The target is a DUF1285 domain-containing protein from Pseudoalteromonas xiamenensis.

Target sequence: MQSLDALITQLVSVQGPQAHWQPTQCGTLPIKIDTEANWFHDGTRVTRQEMIKLWASVLRVEYENGESFVGASYHLTTPAEDVEIEVDDVPFIIQSWTIVSVEEGEVIVVTDNLHRQWPLCTHFPLINRAFREQHIPYMVLKGGLLARISRHVYYQWAERAIENEGLFWLVSGNDRFLLAD

Starting binder sequence: NDEELEELIEELLEEFGVEDEEKASEIKEIILEFLGDDDFKFDREMMRFVIALLITLFMEFMKRRNR

The predicted pose of the binder on its target:
Amino acid sequence: MQSLDALITQLVSVQGPQAHWQPTQCGTLPIKIDTEANWFHDGTRVTRQEMIKLWASVLRVEYENGESFVGASYHLTTPAEDVEIEVDDVPFIIQSWTIVSVEEGEVIVVTDNLHRQWPLCTHFPLINRAFREQHIPYMVLKGGLLARISRHVYYQWAERAIENEGLFWLVSGNDRFLLAD
Amino acid sequence: NDEELEELIEELLEEFGVEDEEKASEIKEIILEFLGDDDFKFDREMMRFVIALLITLFMEFMKRRNR
């Protein structure tokens, strides 16, 4: 039986932009990710998943004041260029999940809209924030990129969540995460 | 067109310093296979960005295999 750390290494292959890349050209590209994680170039829907995965592999986010997840700006960053793109909410959506047993217990492993897998753990936790007058749960992925929890996954998780004093907690491994307050 | 695409790939391979002819040919074939779908009707600037990104990721992959 593998550890949680081994599972993370097995599942998470996305590296993001490399720290040693120091692009000298800055700009924008007419790329947009809408609220349903659809990608557009110059107003035309891009549907080929391999192209989207390519761009996502160098996607990064910056936030105002660090870890607040507020004031996001999104960039595709390569050794040569740093280009800003438009993201209406967040770039990814969690579409399904399963359970994987590890030494630390049963871990929730999610699958996003690009078919990448992420274990729900303290490295990739849930957060809750307001969006369009609703409190919507998000999962924090590598690099601080966020994925919105799809409605059907949220309802499945709500059925297994533990209520404690008006708060709802989802258990994954040895940890619990606030699903709803 | 296809000739314009191949010239751009070769130009960028030279800019990345890919001197091994076998490696350069392998990278070019991977890029052409990736871009062979006509659904990618990008202008030159976007196509240059995509090709450069593909070269970058392939070279990073090769570095990790050697560690």

All structures and binding effects described here are computed predictions, and none has been measured.

## Trial 1: position 49

Binding to the target under p.Phe49Leu is predicted to be impaired. In the starting design, Phe49 on the binder's third helix lies against a mostly nonpolar patch formed by the target's Leu29, Leu76, Thr78, Glu81 and Val83. Leucine retains only Leu76, which suggests that it is too small to span the patch in this setting. Elsewhere, binder Phe16 gains target Pro79, but binder Phe34 loses target Leu54 and binder Phe42 loses target Met51. The starting design remains the running best.

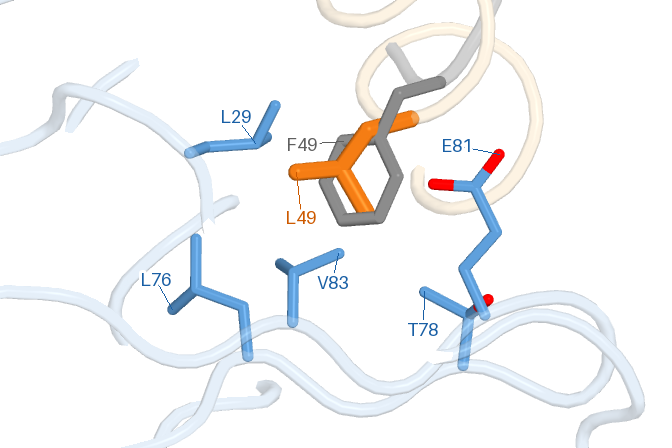
The p.Phe49Leu site, with the old side chain in gray, the new one in orange, and target Leu29, Leu76, Thr78, Glu81 and Val83 in blue. These views use one predicted model apiece and draw its polar contacts as dashes; the text goes by what most predictions agree on, which may be fewer bonds.

## Trial 2: position 57

With p.Leu57Thr, predicted binding comes out stronger than for the running best. Leu57, on the binder's third helix, only grazes the target's Leu54, Ser57 and Val58, and threonine keeps just a faint contact with that leucine. Binder Phe34 also comes to rest against target Arg48. A small polar side chain may suit this edge of the interface better than a hydrophobic one that finds little to cover. The edit is carried forward.

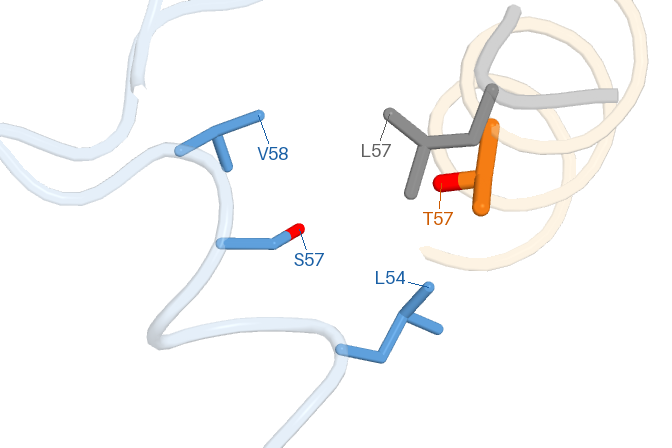
Close-up of p.Leu57Thr with target Leu54, Ser57 and Val58.

## Trial 3: positions 16, 42 and 54

The combination of p.Phe16Leu, p.Phe42Met and p.Leu54Arg is likely, relative to the running best, to be highly detrimental to binding. In the binder's first helix, position 16 loses its light touch on target Pro79. The binder's loop residue Phe42 sits against target His41, Met51 and Trp55, whereas methionine merely brushes Met51. On the third helix, Arg54 still meets the target's Leu54, but brings a charge to a nonpolar contact.

Binder Phe40 gains target Val46, evidently without compensating. The lost aromatic packing and the added charge are both plausible causes, and this trial cannot separate them. None of the edits is kept.

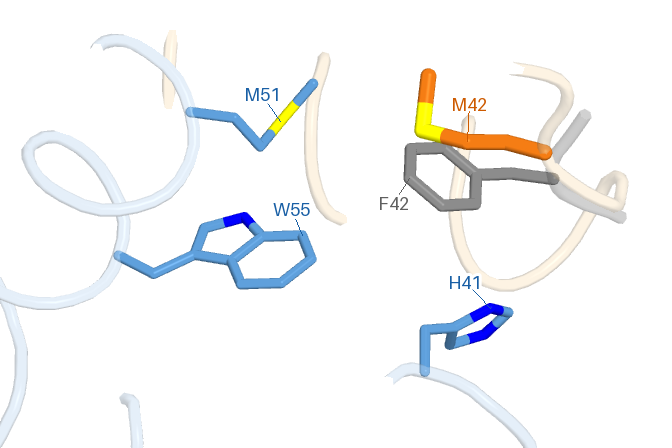
Close-up of p.Phe42Met with target His41, Met51 and Trp55.

## Trial 4: position 46

In terms of predicted binding, p.Met46Ile is a large step backward from the running best. At this third-helix position, both side chains contact the target's Leu29, Ile31, His41 and Trp55, and the only loss is between binder Phe34 and target Arg48. The contacts do not explain so large a drop, although the stiffer isoleucine may fit these neighbours less comfortably than flexible methionine. Met46 stays.

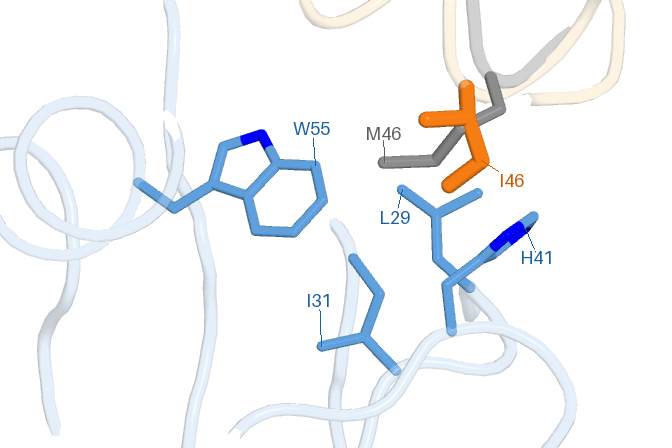
Close-up of p.Met46Ile with target Leu29, Ile31, His41 and Trp55.

## Trial 5: position 56

Once p.Thr56Leu is introduced, the modelled interaction between binder and target weakens sharply. Thr56, on the binder's third helix, nestles against the target's Trp21 and Pro79. Leucine keeps the tryptophan but loses the proline. The space by these rings probably suits a short side chain, so extra hydrophobic bulk is of no help. The edit is dropped.

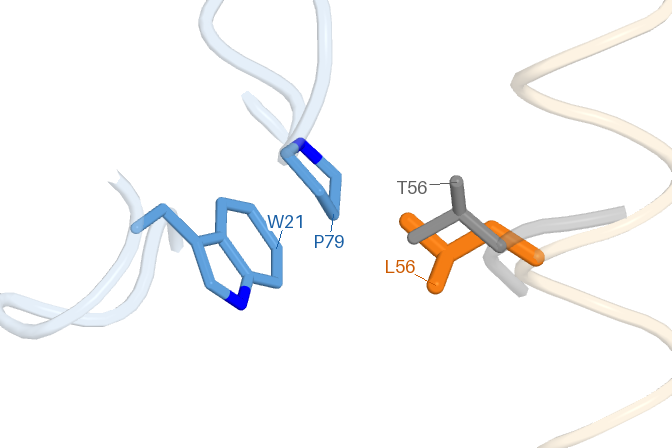
Close-up of p.Thr56Leu with target Trp21 and Pro79.

## Trial 6: position 40

With p.Phe40Asp, the binder appears in the prediction to bind the target about as tightly. Phe40, in a binder loop, leans on target Met51, while aspartate makes no lasting contact. Since an aromatic ring can give way to a small charged group at no clear cost, that contact seems to contribute little. The running best is unchanged.

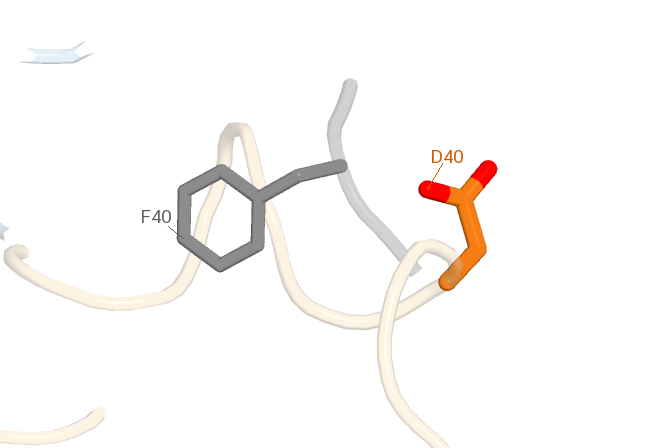
The p.Phe40Asp site, with the old binder laid onto the new pose and no target residue near enough to be drawn.

## Trial 7: position 49

Binding under p.Phe49Leu, now in the design carrying Thr57, is predicted to be severely impaired. Phenylalanine covers the target's Leu29, Leu76, Thr78, Glu81 and Val83, but the leucine variant has no reliable placement on the target, so its contacts cannot be interpreted. As in trial 1, the surrounding interface seems to depend on the ring's reach. Phe49 is retained.

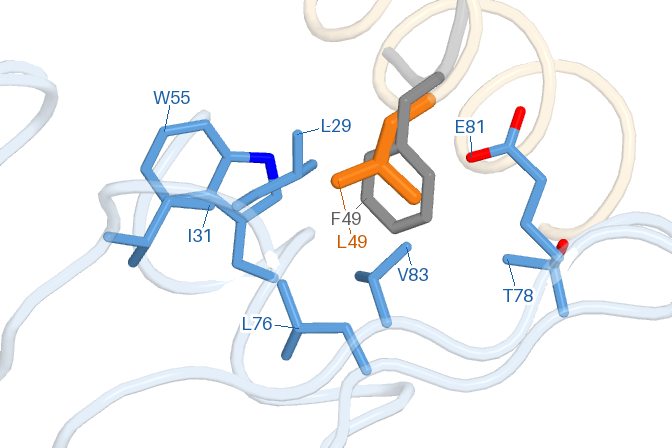
Close-up of p.Phe49Leu with target Leu29, Ile31, Trp55, Leu76, Thr78, Glu81 and Val83.

## Trial 8: position 57

With p.Thr57Tyr, computed binding comes out weaker than for the running best. Tyrosine presses against target Leu54, which the binder's threonine only skims, so closer contact brings no benefit here. Both leucine and tyrosine fare worse than threonine, suggesting that this position is best kept small. Thr57 stays.

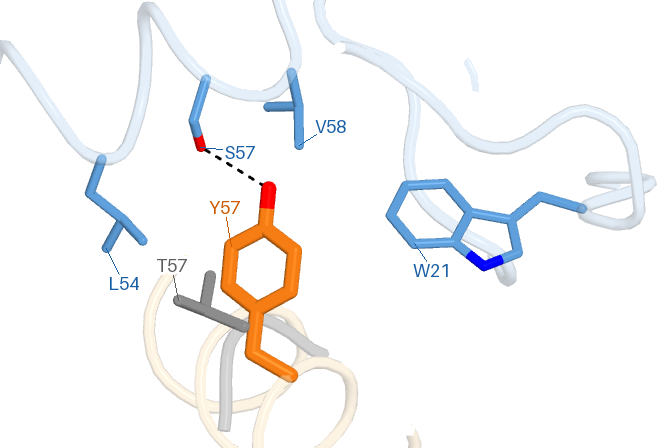
Close-up of p.Thr57Tyr with target Trp21, Leu54, Ser57 and Val58.

## Trial 9: position 34

The edit p.Phe34Leu is likely, relative to the running best, to be very damaging to binding. Phe34, on the binder's second helix, forms a backbone hydrogen bond to target Arg48 and lies against that residue and the target's Glu50, Met51 and Leu54. With leucine, the position of the binder becomes uncertain. A backbone bond needs no particular side chain, so the broad ring is probably what holds this region in place. The edit is discarded.

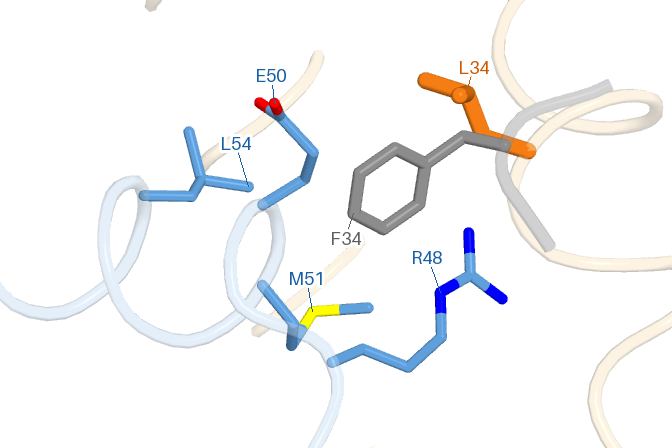
Close-up of p.Phe34Leu with target Arg48, Glu50, Met51 and Leu54.

## Trial 10: position 49

In terms of expected binding, p.Phe49Gln is a major step backward from the running best. The binder gives up the ring that covers target Leu29, Leu76, Thr78, Glu81 and Val83, and no dependable bound arrangement emerges. A polar amide is presumably a poor match for the leucines and valine of this patch. The running best keeps Phe49.

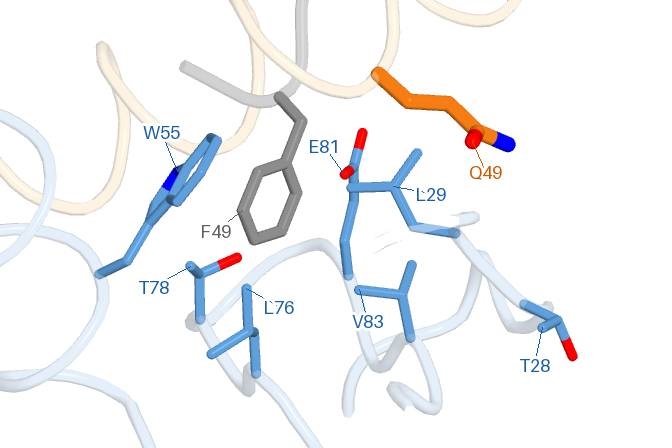
Close-up of p.Phe49Gln with target Thr28, Leu29, Trp55, Leu76, Thr78, Glu81 and Val83.

## Trial 11: position 50

Once p.Val50Thr is introduced, the predicted interaction strengthens. Val50, on the binder's third helix, rests against the target's Met51 and Trp55. Threonine has nearly the same shape, but replaces a methyl group with a hydroxyl and forms a hydrogen bond to Trp55. That bond is the likeliest source of the gain, which comes even though binder Phe34 loses its packing against target Arg48 and binder Asp43 approaches the like-charged target Asp42. The edit joins Thr57 in the running best.

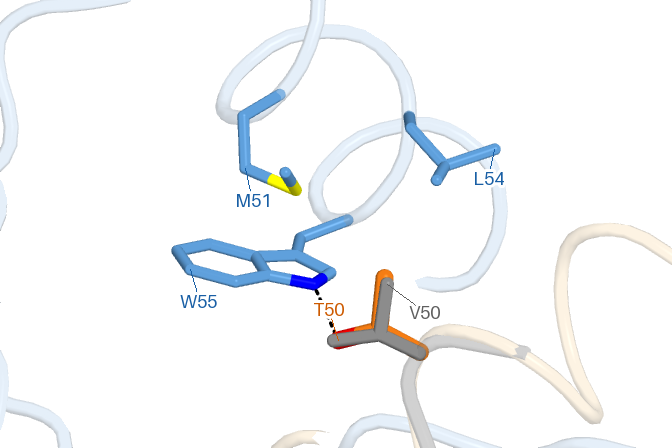
Close-up of p.Val50Thr with target Met51, Leu54 and Trp55.

## Trial 12: positions 46, 49 and 53

With p.Met46Thr, p.Phe49Leu and p.Leu53Val together, the binder is predicted to hold the target more tightly. All three edits shrink side chains on its third helix. Thr46 gives up methionine's contacts with target Leu29, Ile31 and Trp55, but stays against His41 and adds a hydrogen bond to it. Leu49 reaches target Leu29, Leu76, Glu81 and Val83, losing only Thr78. Val53 keeps target Leu54 and Val58 while releasing Trp55 and Thr78.

Elsewhere, binder Phe16 settles against target Pro79 and Ala80, binder Phe34 regains target Arg48, and binder Asp43 is no longer close to target Asp42. Leucine at position 49 is unfavorable in trials 1 and 7, so its effect seems to depend on its neighbours. Shrinking several side chains together may let the helix seat differently, bringing the patch within leucine's reach. No edit can be credited individually, and all three are carried forward.

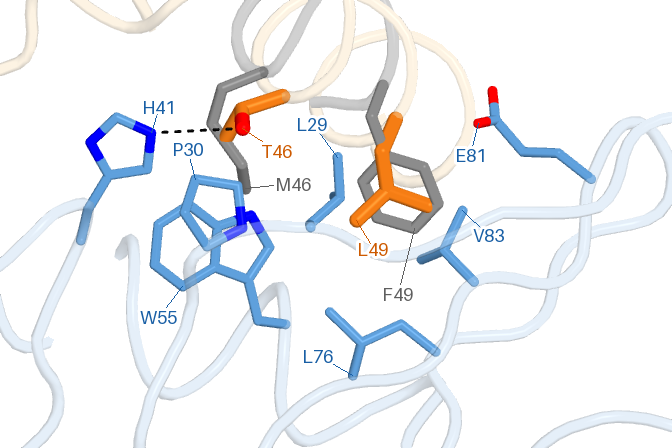
Close-up of p.Phe49Leu and p.Met46Thr with target Leu29, Pro30, His41, Trp55, Leu76, Glu81 and Val83.

## Trial 13: position 45

Binding to the target under p.Glu45Ala is predicted to be preserved. Glu45, on the binder's third helix, is only in marginal contact with target Leu29 and Glu81, and alanine just brushes Leu29. Removing a negative charge near Glu81 might seem helpful, but the two glutamates probably interact too little to matter. The edit is not adopted.

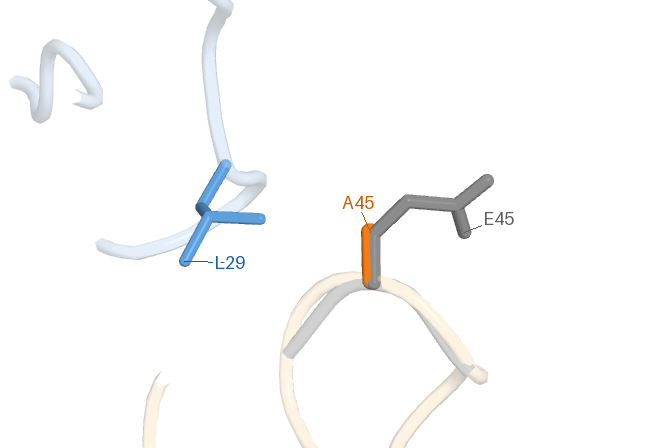
Close-up of p.Glu45Ala with target Leu29.

## Trial 14: position 40

With p.Phe40Gln, modelled binding comes out about equal to the running best. The binder's Phe40 now only skims target Arg48 and Met51, and glutamine makes similarly faint contacts with target His41, Thr44, Arg45 and Val46. Binder Arg48 also comes to lie against target Glu81. As with aspartate, this loop position seems indifferent to losing its ring. The running best stands.

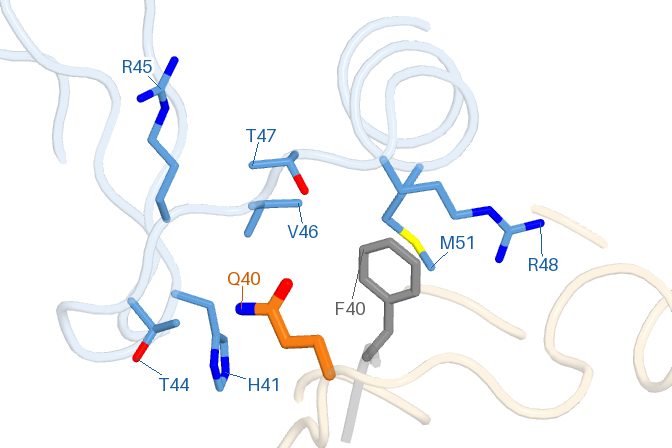
Close-up of p.Phe40Gln with target His41, Thr44, Arg45, Val46, Thr47, Arg48 and Met51.

## Trial 15: positions 37, 40 and 56

The set of p.Asp37Lys, p.Phe40Gln and p.Thr56Ala is likely, relative to the running best, to be neutral for binding. In the binder's loop, Lys37 grazes target Arg48 where aspartate has no stable contact, and Gln40 trades faint contacts with target Arg48 and Met51 for packing against Val46. Binder Asp38 also meets target Arg48, while binder Glu45 nears the like-charged target Glu81.

Ala56 keeps threonine's contacts with target Trp21 and Pro79. This fits the idea that small size matters more there than a hydroxyl, although opposing effects among the edits could cancel. None is kept.

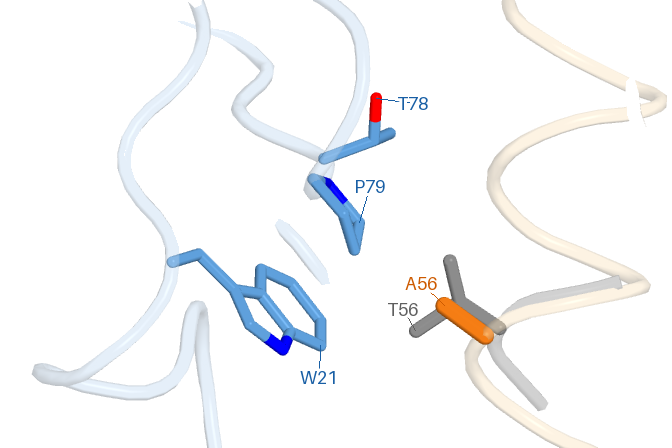
Close-up of p.Thr56Ala with target Trp21, Thr78 and Pro79.

## Trial 16: position 50

In terms of predicted binding, p.Thr50Leu is a step backward from the running best. Leucine lies against target Met51 and Trp55 but cannot form threonine's hydrogen bond to the tryptophan. A new salt bridge from binder Asp38 to target Arg48, and firmer contact between binder Thr57 and target Leu54, do not make up the difference. Threonine outperforms both valine and leucine here, which points to the value of its hydroxyl. Thr50 stays.

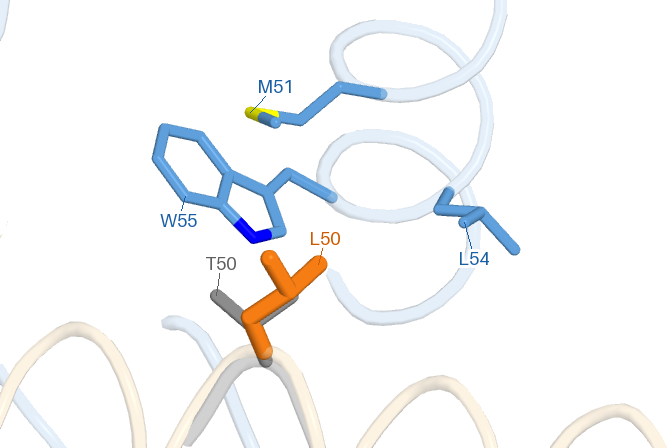
Close-up of p.Thr50Leu with target Met51, Leu54 and Trp55.

## Trial 17: positions 16, 40 and 41

Once p.Phe16Tyr, p.Phe40Gln and p.Lys41Val are introduced, the computed interaction persists essentially unaltered. On the binder's first helix, Tyr16 preserves the ring's contacts with target Pro79 and Ala80 and adds a hydrogen bond to Thr78. In the loop, Gln40 again leaves target Arg48 and Met51 for Val46, and Val41 lightly touches target His41, where lysine has no steady partner.

Binder Glu15 gains a hydrogen bond to target Gln25, binder Asp38 meets target Arg48, and binder Arg48 meets target Glu81. These additions bring no net benefit, perhaps because exposed polar groups are served about as well by water. The edits are not carried forward.

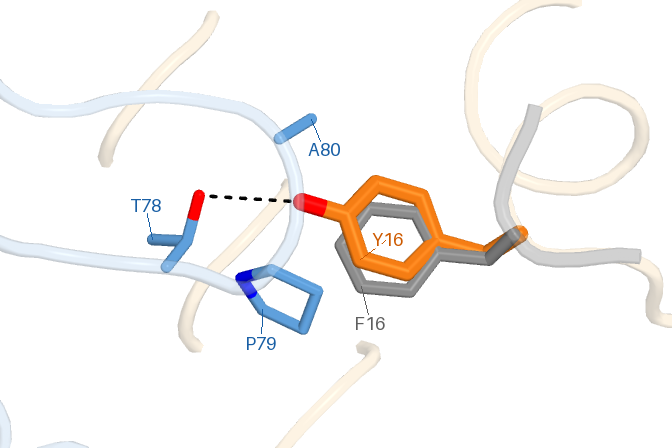
Close-up of p.Phe16Tyr with target Thr78, Pro79 and Ala80.

## The overall best design

The best design comes from trial 12 and carries p.Met46Thr, p.Phe49Leu, p.Val50Thr, p.Leu53Val and p.Leu57Thr. It is predicted to bind far better than the starting design, and its interface is modelled with confidence.

Final binder sequence: NDEELEELIEELLEEFGVEDEEKASEIKEIILEFLGDDDFKFDRETMRLTIAVLITTFMEFMKRRNR

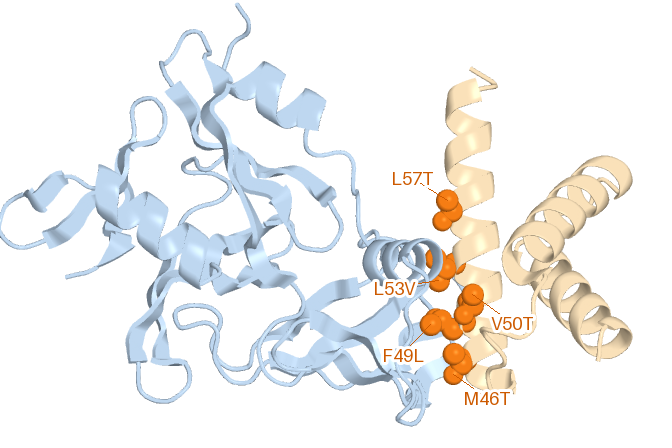
The whole final complex, with the target in pale blue, the binder in pale orange and the side chains that differ from the start as orange spheres.

## What this target wants from a binder

The predictions favor a third helix with compact side chains, supported by aromatic residues elsewhere in the binder. Phe34 covers the target's Arg48, Glu50, Met51 and Leu54, and has the clearest case for keeping its ring. Binder Phe42, against target His41, Met51 and Trp55, and binder Phe16, against target Pro79 and Ala80, also look worth keeping, though their rings are removed only in a combined trial.

On the helix, the predictions favor a hydrogen bond from Thr50 to target Trp55, and the best design has another from Thr46 to target His41. Position 49 needs a hydrophobic side chain for the patch around target Leu76: phenylalanine with the original neighbours, or leucine in the design with Thr46, Thr50 and Val53. Binder Val53 and Leu54 supply nonpolar contact with target Leu54, with Val53 also reaching Val58. Position 56, by target Trp21 and Pro79, and position 57 do best when small.

The final model also has hydrogen bonds from binder Asp43 to target His41 and from binder Glu60 to target Gln18, plus a salt bridge from binder Arg48 to target Glu81, all of untested importance. Binder positions 40 and 45 appear tolerant of change. The predictions argue against leucine at 34 or 50, isoleucine at 46, glutamine at 49, bulk at 56 or 57, and shrinking Phe49 on its own.